Excinuclease ABC subunit A was the target of this nanobody design run, although the sequence used may represent just one domain. The binding site spanned helices, strands and loops, and combined a small hydrophobic patch with many arginines and a few acidic residues.

Target sequence: MIKSFSDKETRALFEGRRVRRFQAIEAQAARRLQFLDSATRIEDLMLRPSHRFEALSGKRKGQYSIRINDQWRLCFRFADGDAFDVEIVDYH

Starting nanobody: EVQLVESGGGVVQPGGSLRLSCAASGFTSSERFMYWYRQAAGIERELIASINRGGLTAYVDSVKGRFTISRDNSENTMYLQMNSLRAEDTGLYYCAADGDDDDGDDDDDLYWGQGTLVTVSS

This is the structural model for those sequences.
Amino acid sequence: MIKSFSDKETRALFEGRRVRRFQAIEAQAARRLQFLDSATRIEDLMLRPSHRFEALSGKRKGQYSIRINDQWRLCFRFADGDAFDVEIVDYH
Amino acid sequence: EVQLVESGGGVVQPGGSLRLSCAASGFTSSERFMYWYRQAAGIERELIASINRGGLTAYVDSVKGRFTISRDNSENTMYLQMNSLRAEDTGLYYCAADGDDDDGDDDDDLYWGQGTLVTVSS
């Protein structure tokens, strides 16, 4: 389950509110957030080829990402079946 | 042209082992997400193992602890080591690699091999 967000806009979208910054990806981002919320094990995240699950490095070491599309990803920490500090990130 | 060619399938007794190979061409295997799928008669093809670009691996519960996915970058080849084989492991085994253009939808295109048959029988 998602237990926390690192920004208000990602939380707002998860709660079903419209967010101007995410308007073009609203449906895709909502589906990815629901997928992350439904995951109970790291394997659930890794066994979806289209999501391109990766461990992040550098500034985001200790986090993971899954793709929303070619431009946007969800970044998060994952421990004990729960996701933390969930954020929609622009990956130009 | 991207191509994936599986090999190593055959007939084996329960409890036996096989090692499947997936030779890749037209791309560098370490730069892609790669997978093993299997298909038993009368059911849909199922994902059983994955390896990402960073080398992280995942397995479905039915094979976890018995199968090992790995990659040899010098040979541009992915492997599936299958140990403790059971009759229910019988099926056609495919390797797959992620596509070049992926928008993150669940209906992603993958590159597929033609499959290699594994038969586990007493």

Every structure and binding outcome here came from computation, with nothing measured. Residues are numbered sequentially along each chain, without an antibody numbering scheme.

In the starting model, binder Tyr35, Leu47 and Ala58 covered the hydrophobic patch of target Met46, Leu47 and Pro49, while binder Phe33 lay against target Arg52, Phe53 and Glu54. The nanobody's third binding loop, CDR3, was rich in aspartates and reached toward the arginines. Each variant was made from, and compared with, the best design so far: the incumbent.

The first variant, Asp98→Trp + Gly104→Ala, was strongly disfavored by the calculation. In CDR3, Asp98 had formed a salt bridge with target Arg52, and the backbone of Gly104 had hydrogen-bonded to target Arg32. Afterward, the nanobody could not be placed reliably. The bulky tryptophan or the loss of glycine's flexibility might have been responsible.

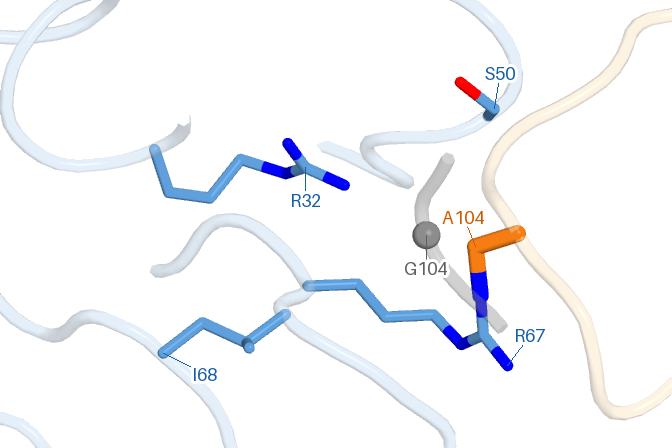
Gly104→Ala near target Arg32, Ser50 and Arg67, with the old side chain in gray, the new one in orange and target residues in blue. Dashes in these pictures mark polar contacts in a single prediction; the discussion ignores those that don't recur across predictions.

Asp108→Asn left the prediction essentially unchanged, so the starting design stayed. This CDR3 aspartate had no steady partner, whereas the neutral asparagine rested against target Ser50. Meanwhile, the salt bridge to target Arg31 passed from binder Asp105 to Asp106, suggesting that neighboring acids could trade roles.

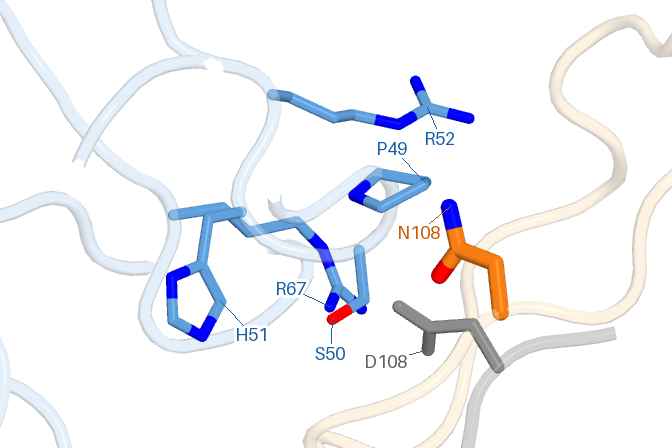
Asp108→Asn beside target Pro49, Ser50 and Arg52.

Combining all three, Asp98→Trp + Gly104→Ala + Asp108→Asn, came out far behind in the prediction. No dependable complex emerged to replace the one with bonds to target Arg52 and Arg32. The asparagine, harmless alone, did not rescue the other two substitutions.

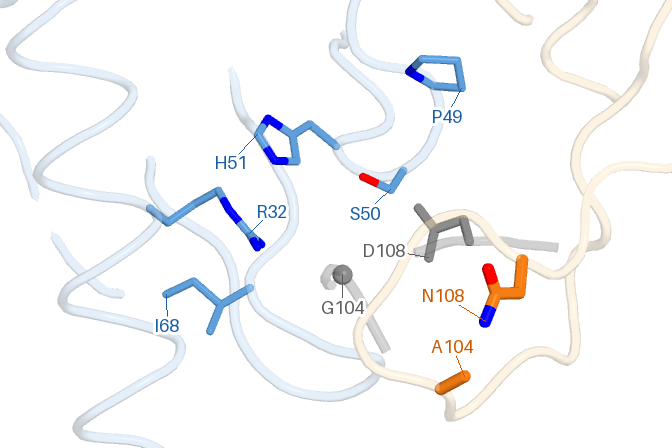
Gly104→Ala and Asp108→Asn with target Arg32, Pro49 and Ser50.

Tyr35→Lys + Gly99→Leu + Asp105→Thr was expected to reduce affinity sharply. Tyr35 in CDR1 had rested on target Pro49 and hydrogen-bonded to its backbone. In CDR3, the Gly99 backbone had bonded to target Arg52, and Asp105 had paired with target Arg31. The variant had no convincing binding mode. Adding a positive charge while removing a negative one plausibly suited this basic surface poorly, though no substitution could be singled out.

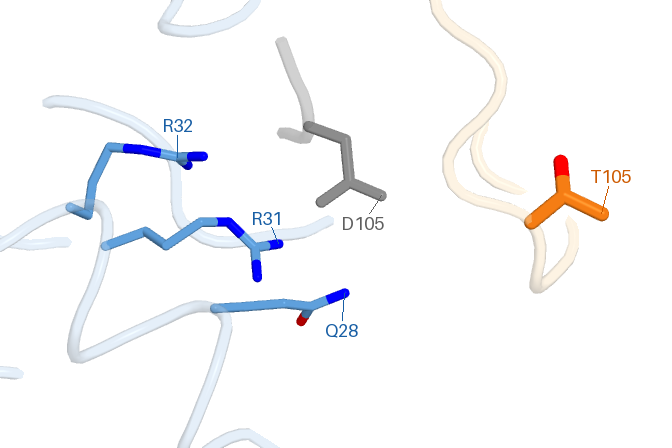
Asp105→Thr with target Gln28, Arg31 and Arg32.

The calculation favored Gly99→Pro + Gly104→Ser, which became the incumbent. Binder Pro99 kept the backbone hydrogen bond to target Arg52, while Ser104 gave up glycine's bond to target Arg32 and only grazed target Ser50 and Arg67. Binder Asp107 settled against target Arg48, but Tyr35 lost its hydrogen bond and Asp103 approached the like-charged target Asp70. These mixed changes did not clearly explain the gain; replacing two glycines may have stiffened CDR3 in a useful shape.

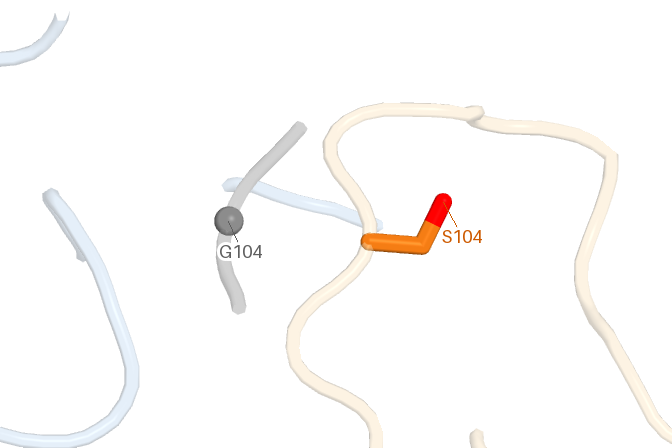
A close view of Gly104→Ser in the binder.

Asn52→Tyr + Asp105→Tyr fell far behind this incumbent in the prediction. Asn52 in CDR2 had hydrogen-bonded to the backbone of target Phe53. Binder Asp105 had formed salt bridges with target Arg31 and Arg32, plus a backbone bond to target Ser50. With large aromatic rings replacing both small polar side chains, no reliable placement was found, perhaps through crowding, lost charge pairing or both.

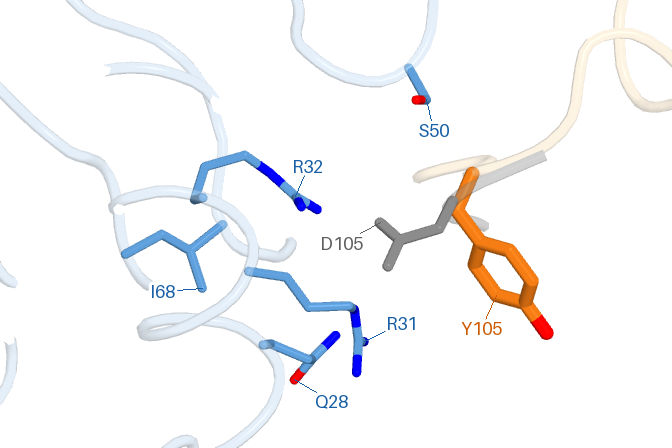
Asp105→Tyr among target Arg31, Arg32 and Ser50.

Asp98→Arg + Asp108→Asn was expected to enhance affinity, and both substitutions were carried forward. Binder position 98 traded its salt bridge with target Arg52 for packing against target Pro49 and Ser50, while Asn108 made no lasting contact. Since Asp108→Asn alone had made little difference earlier, the arginine was the likelier contributor. Its long side chain may have supplied enough packing to outweigh an unpromising charge.

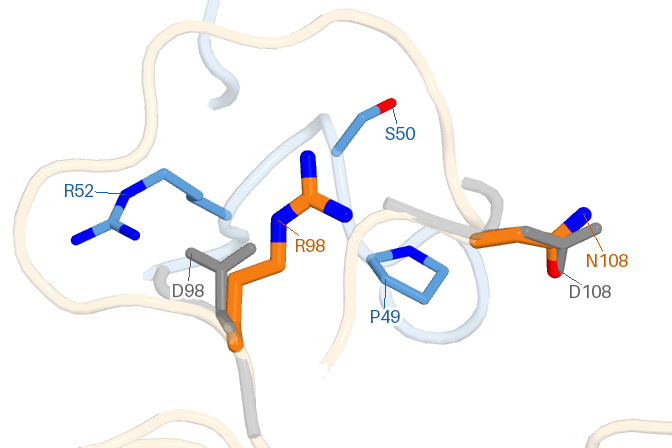
Asp98→Arg and Asp108→Asn with target Pro49, Ser50 and Arg52.

Phe33→Gln + Tyr59→Asn was disfavored by the calculation. Phe33 in CDR1 had lain against target Arg52 and Glu54; glutamine kept only the first of these contacts. It gained a hydrogen bond to the backbone of target Phe53, but binder Asn52 lost its own. In CDR2, position 59 lost a faint contact with target Glu43. Giving up aromatic packing merely to relocate a hydrogen bond may have been a poor exchange.

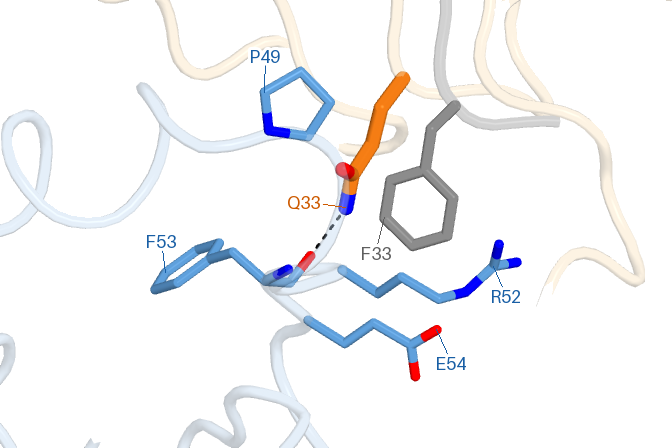
Phe33→Gln facing target Arg52, Phe53 and Glu54.

On its own, Asp105→Asn was predicted to reduce affinity greatly. In this incumbent, the aspartate formed a salt bridge with target Arg67 and hydrogen bonds with target Gln28 and Ser50. Asparagine is almost the same size but uncharged, and with it the complex could no longer be modelled with confidence. This was the clearest sign that negative charge mattered here.

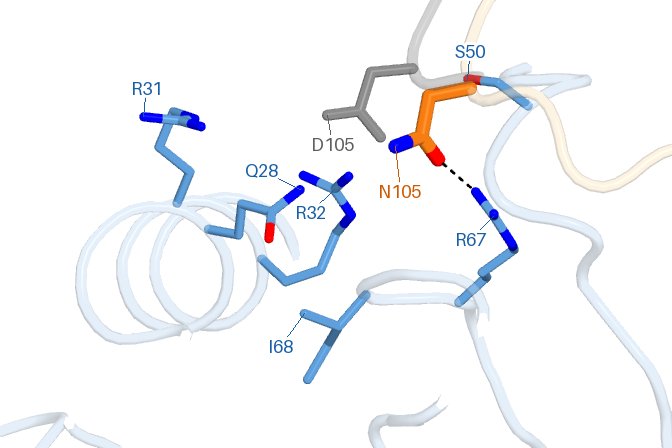
Asp105→Asn surrounded by target Gln28, Arg31, Arg32, Ser50 and Arg67.

The calculation heavily disfavored Tyr35→Trp + Ser104→Asp + Asp107→His. Binder Tyr35 had covered target Pro49, and the Ser104 backbone had bonded to target Arg67. Binder Asp107 had nestled against target Arg48 and Pro49 while hydrogen-bonding to target Ser50. No trustworthy arrangement remained. Disrupting that aspartate's network was one plausible cause, although the other substitutions could have contributed.

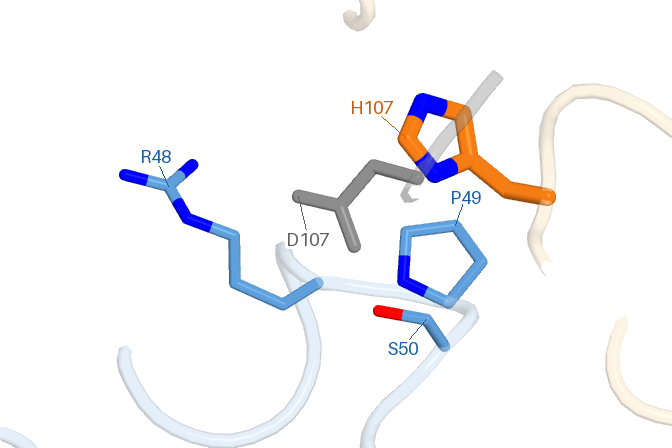
Asp107→His next to target Arg48, Pro49 and Ser50.

Leu110→His came out ahead in the prediction and was kept. Near the end of CDR3, leucine had only brushed target Pro49, whereas histidine packed against it. Flat rings often sit well on proline, which could explain the gain despite the loss of a hydrogen bond between binder Ser50 and the backbone of target Met46.

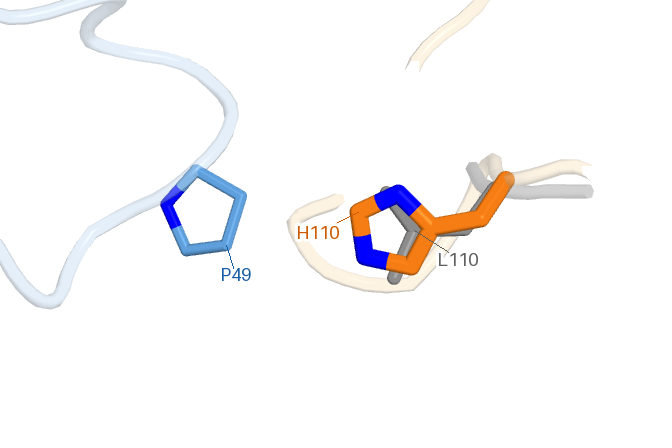
Leu110→His beside target Pro49.

With Phe33→Tyr + Gly54→Ser, affinity was expected to drop. The tyrosine added hydrogen bonds to target Glu54 and the backbones of target Arg52 and Phe53, but lost phenylalanine's packing on that glutamate. In CDR2, Ser54 skimmed target Ala55, where glycine had made no steady contact. The contacts alone did not explain the decline, though new hydrogen bonds may fail to repay the cost of removing water from polar groups.

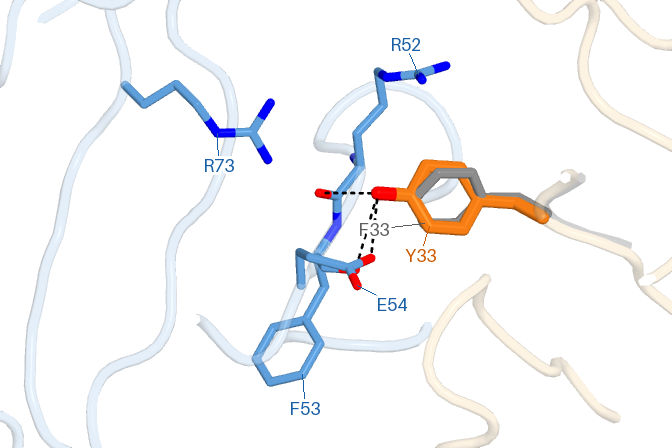
Phe33→Tyr with target Arg52, Phe53, Glu54 and Arg73.

Ser29→Phe + Arg98→Tyr + Asp106→Asn was favored by the calculation and took over as incumbent. Binder Tyr98 retained the packing on target Pro49 and Ser50 and extended it to target Arg52. Position 29 in CDR1 still had no steady partner, and position 106 in CDR3 remained at the fringe. Elsewhere, binder Ser50 regained its hydrogen bond, and Asp103 replaced Asp105 as the partner of target Arg67. An uncharged ring plausibly suited the neighborhood of target Arg52 better than another arginine, but that substitution was not tested alone.

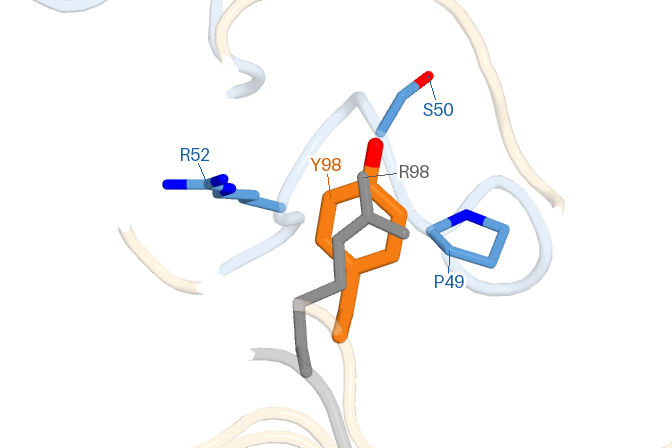
Arg98→Tyr against target Pro49, Ser50 and Arg52.

Thr57→Met + Ala58→Ile, both in CDR2, finished far behind in the prediction. Binder Ala58 had sat against target Met46 and Leu47, with Thr57 just reaching the methionine. The enlarged pair yielded no credible complex, suggesting that this patch, although hydrophobic, had little spare room.

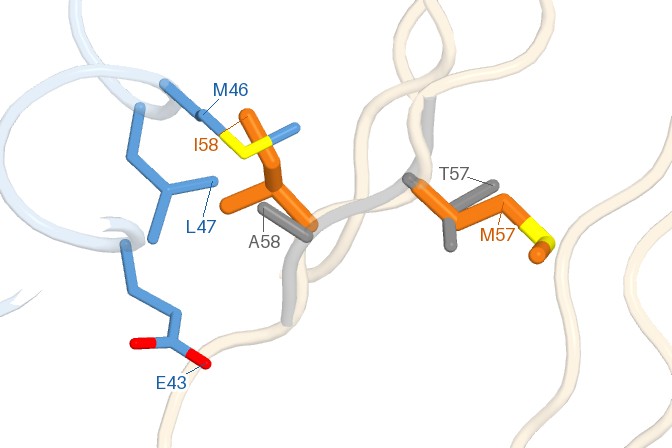
Thr57→Met and Ala58→Ile with target Glu43, Met46 and Leu47.

The calculation disfavored Tyr35→Phe + Arg53→Gln + Asp101→Arg. Binder Phe35 still covered target Pro49, but Gln53 in CDR2 lost the salt bridge to target Glu54, along with an awkward proximity to target Arg73. Binder position 101 exchanged a glancing contact with target Arg52 for one with target Asp70, and binder Tyr98 and Asp102 also let go of that arginine. Either the missing salt bridge or the loosened CDR3 could have accounted for the result.

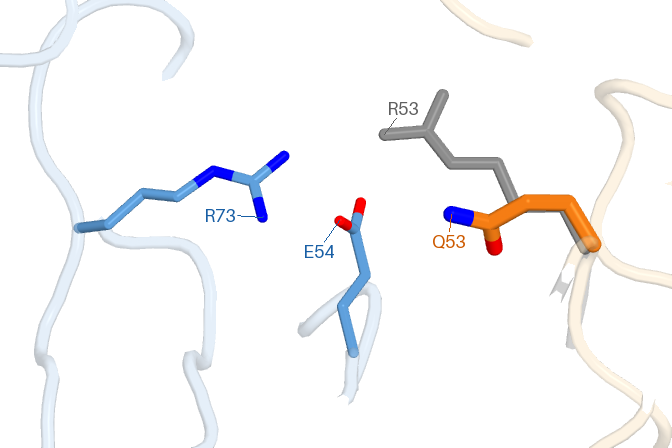
Arg53→Gln near target Glu54 and Arg73.

Phe33→Tyr + Asp105→Ile was expected to reduce affinity. This time the tyrosine added hydrogen bonds while preserving its packing. Isoleucine, however, surrendered the salt bridges to target Arg31 and Arg32 and scarcely reached target Ser50. The lost charge was a likely cost, although Tyr33 had also appeared in an earlier disfavored variant.

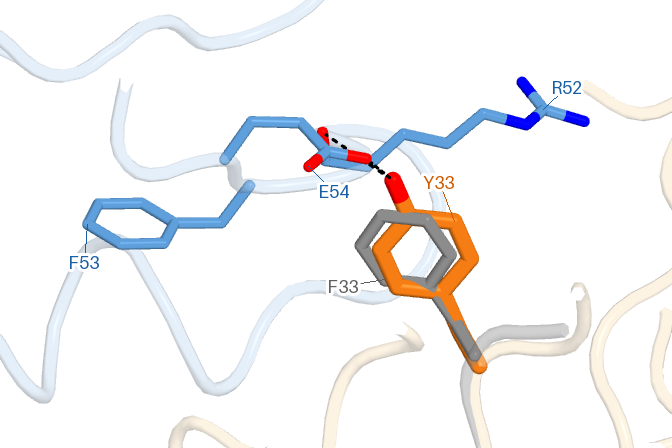
Phe33→Tyr alongside target Arg52, Phe53 and Glu54.

The reversion Asn106→Asp came out level in the prediction, and the incumbent stood. Either residue made only slight contact with target Ser50. Charge seemed unimportant at this position, which pointed to binder Tyr98 or Phe29 as the source of the earlier gain.

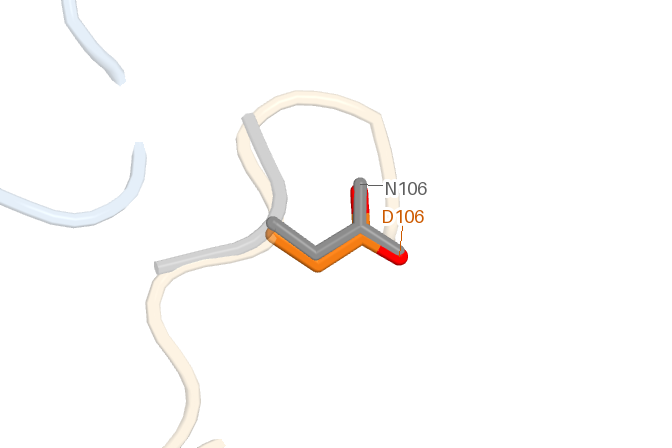
A close view of Asn106→Asp in the binder.

The best design overall therefore carried Ser29→Phe + Asp98→Tyr + Gly99→Pro + Gly104→Ser + Asp106→Asn + Asp108→Asn + Leu110→His. It came out far ahead of the starting nanobody in the prediction, with a confidently modelled interface.

Final nanobody: EVQLVESGGGVVQPGGSLRLSCAASGFTFSERFMYWYRQAAGIERELIASINRGGLTAYVDSVKGRFTISRDNSENTMYLQMNSLRAEDTGLYYCAAYPDDDDSDNDNDHYWGQGTLVTVSS

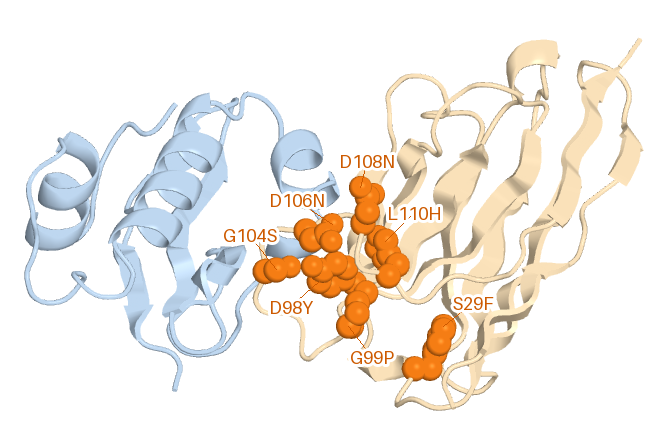
The whole final complex, with the target in pale blue, the binder in pale orange and side chains that differ from the start as orange spheres.

Against this target, the predictions favored rings around target Pro49, supplied by binder Tyr35, Tyr98 and His110, with binder Leu47 and a small Ala58 completing the hydrophobic cover. They also favored precisely placed acids in CDR3: Asp105 toward target Arg31 and Arg32, Asp103 toward target Arg67, and Asp107 toward target Arg48 and Ser50. The binder backbone at Pro99, Asp100 and Asp102 held target Arg52. Alongside, the preferred binder kept an aromatic Phe33, a compact hydrogen-bonding Asn52 and a positive Arg53 facing target Glu54, while framework Asp61 and Lys64 paired with target Arg41 and Glu43.

The clearest thing to avoid, according to the calculations, was removing the charge at binder position 105. Variants that enlarged binder position 52 or 58, put tryptophan at 35 or 98, or replaced Phe33, Arg53 or Asp107 also fell behind, though always with other substitutions present. Even on this arginine-rich surface, acids were dispensable at binder positions 98, 106 and 108, and the best predicted design used position 98 for aromatic packing instead.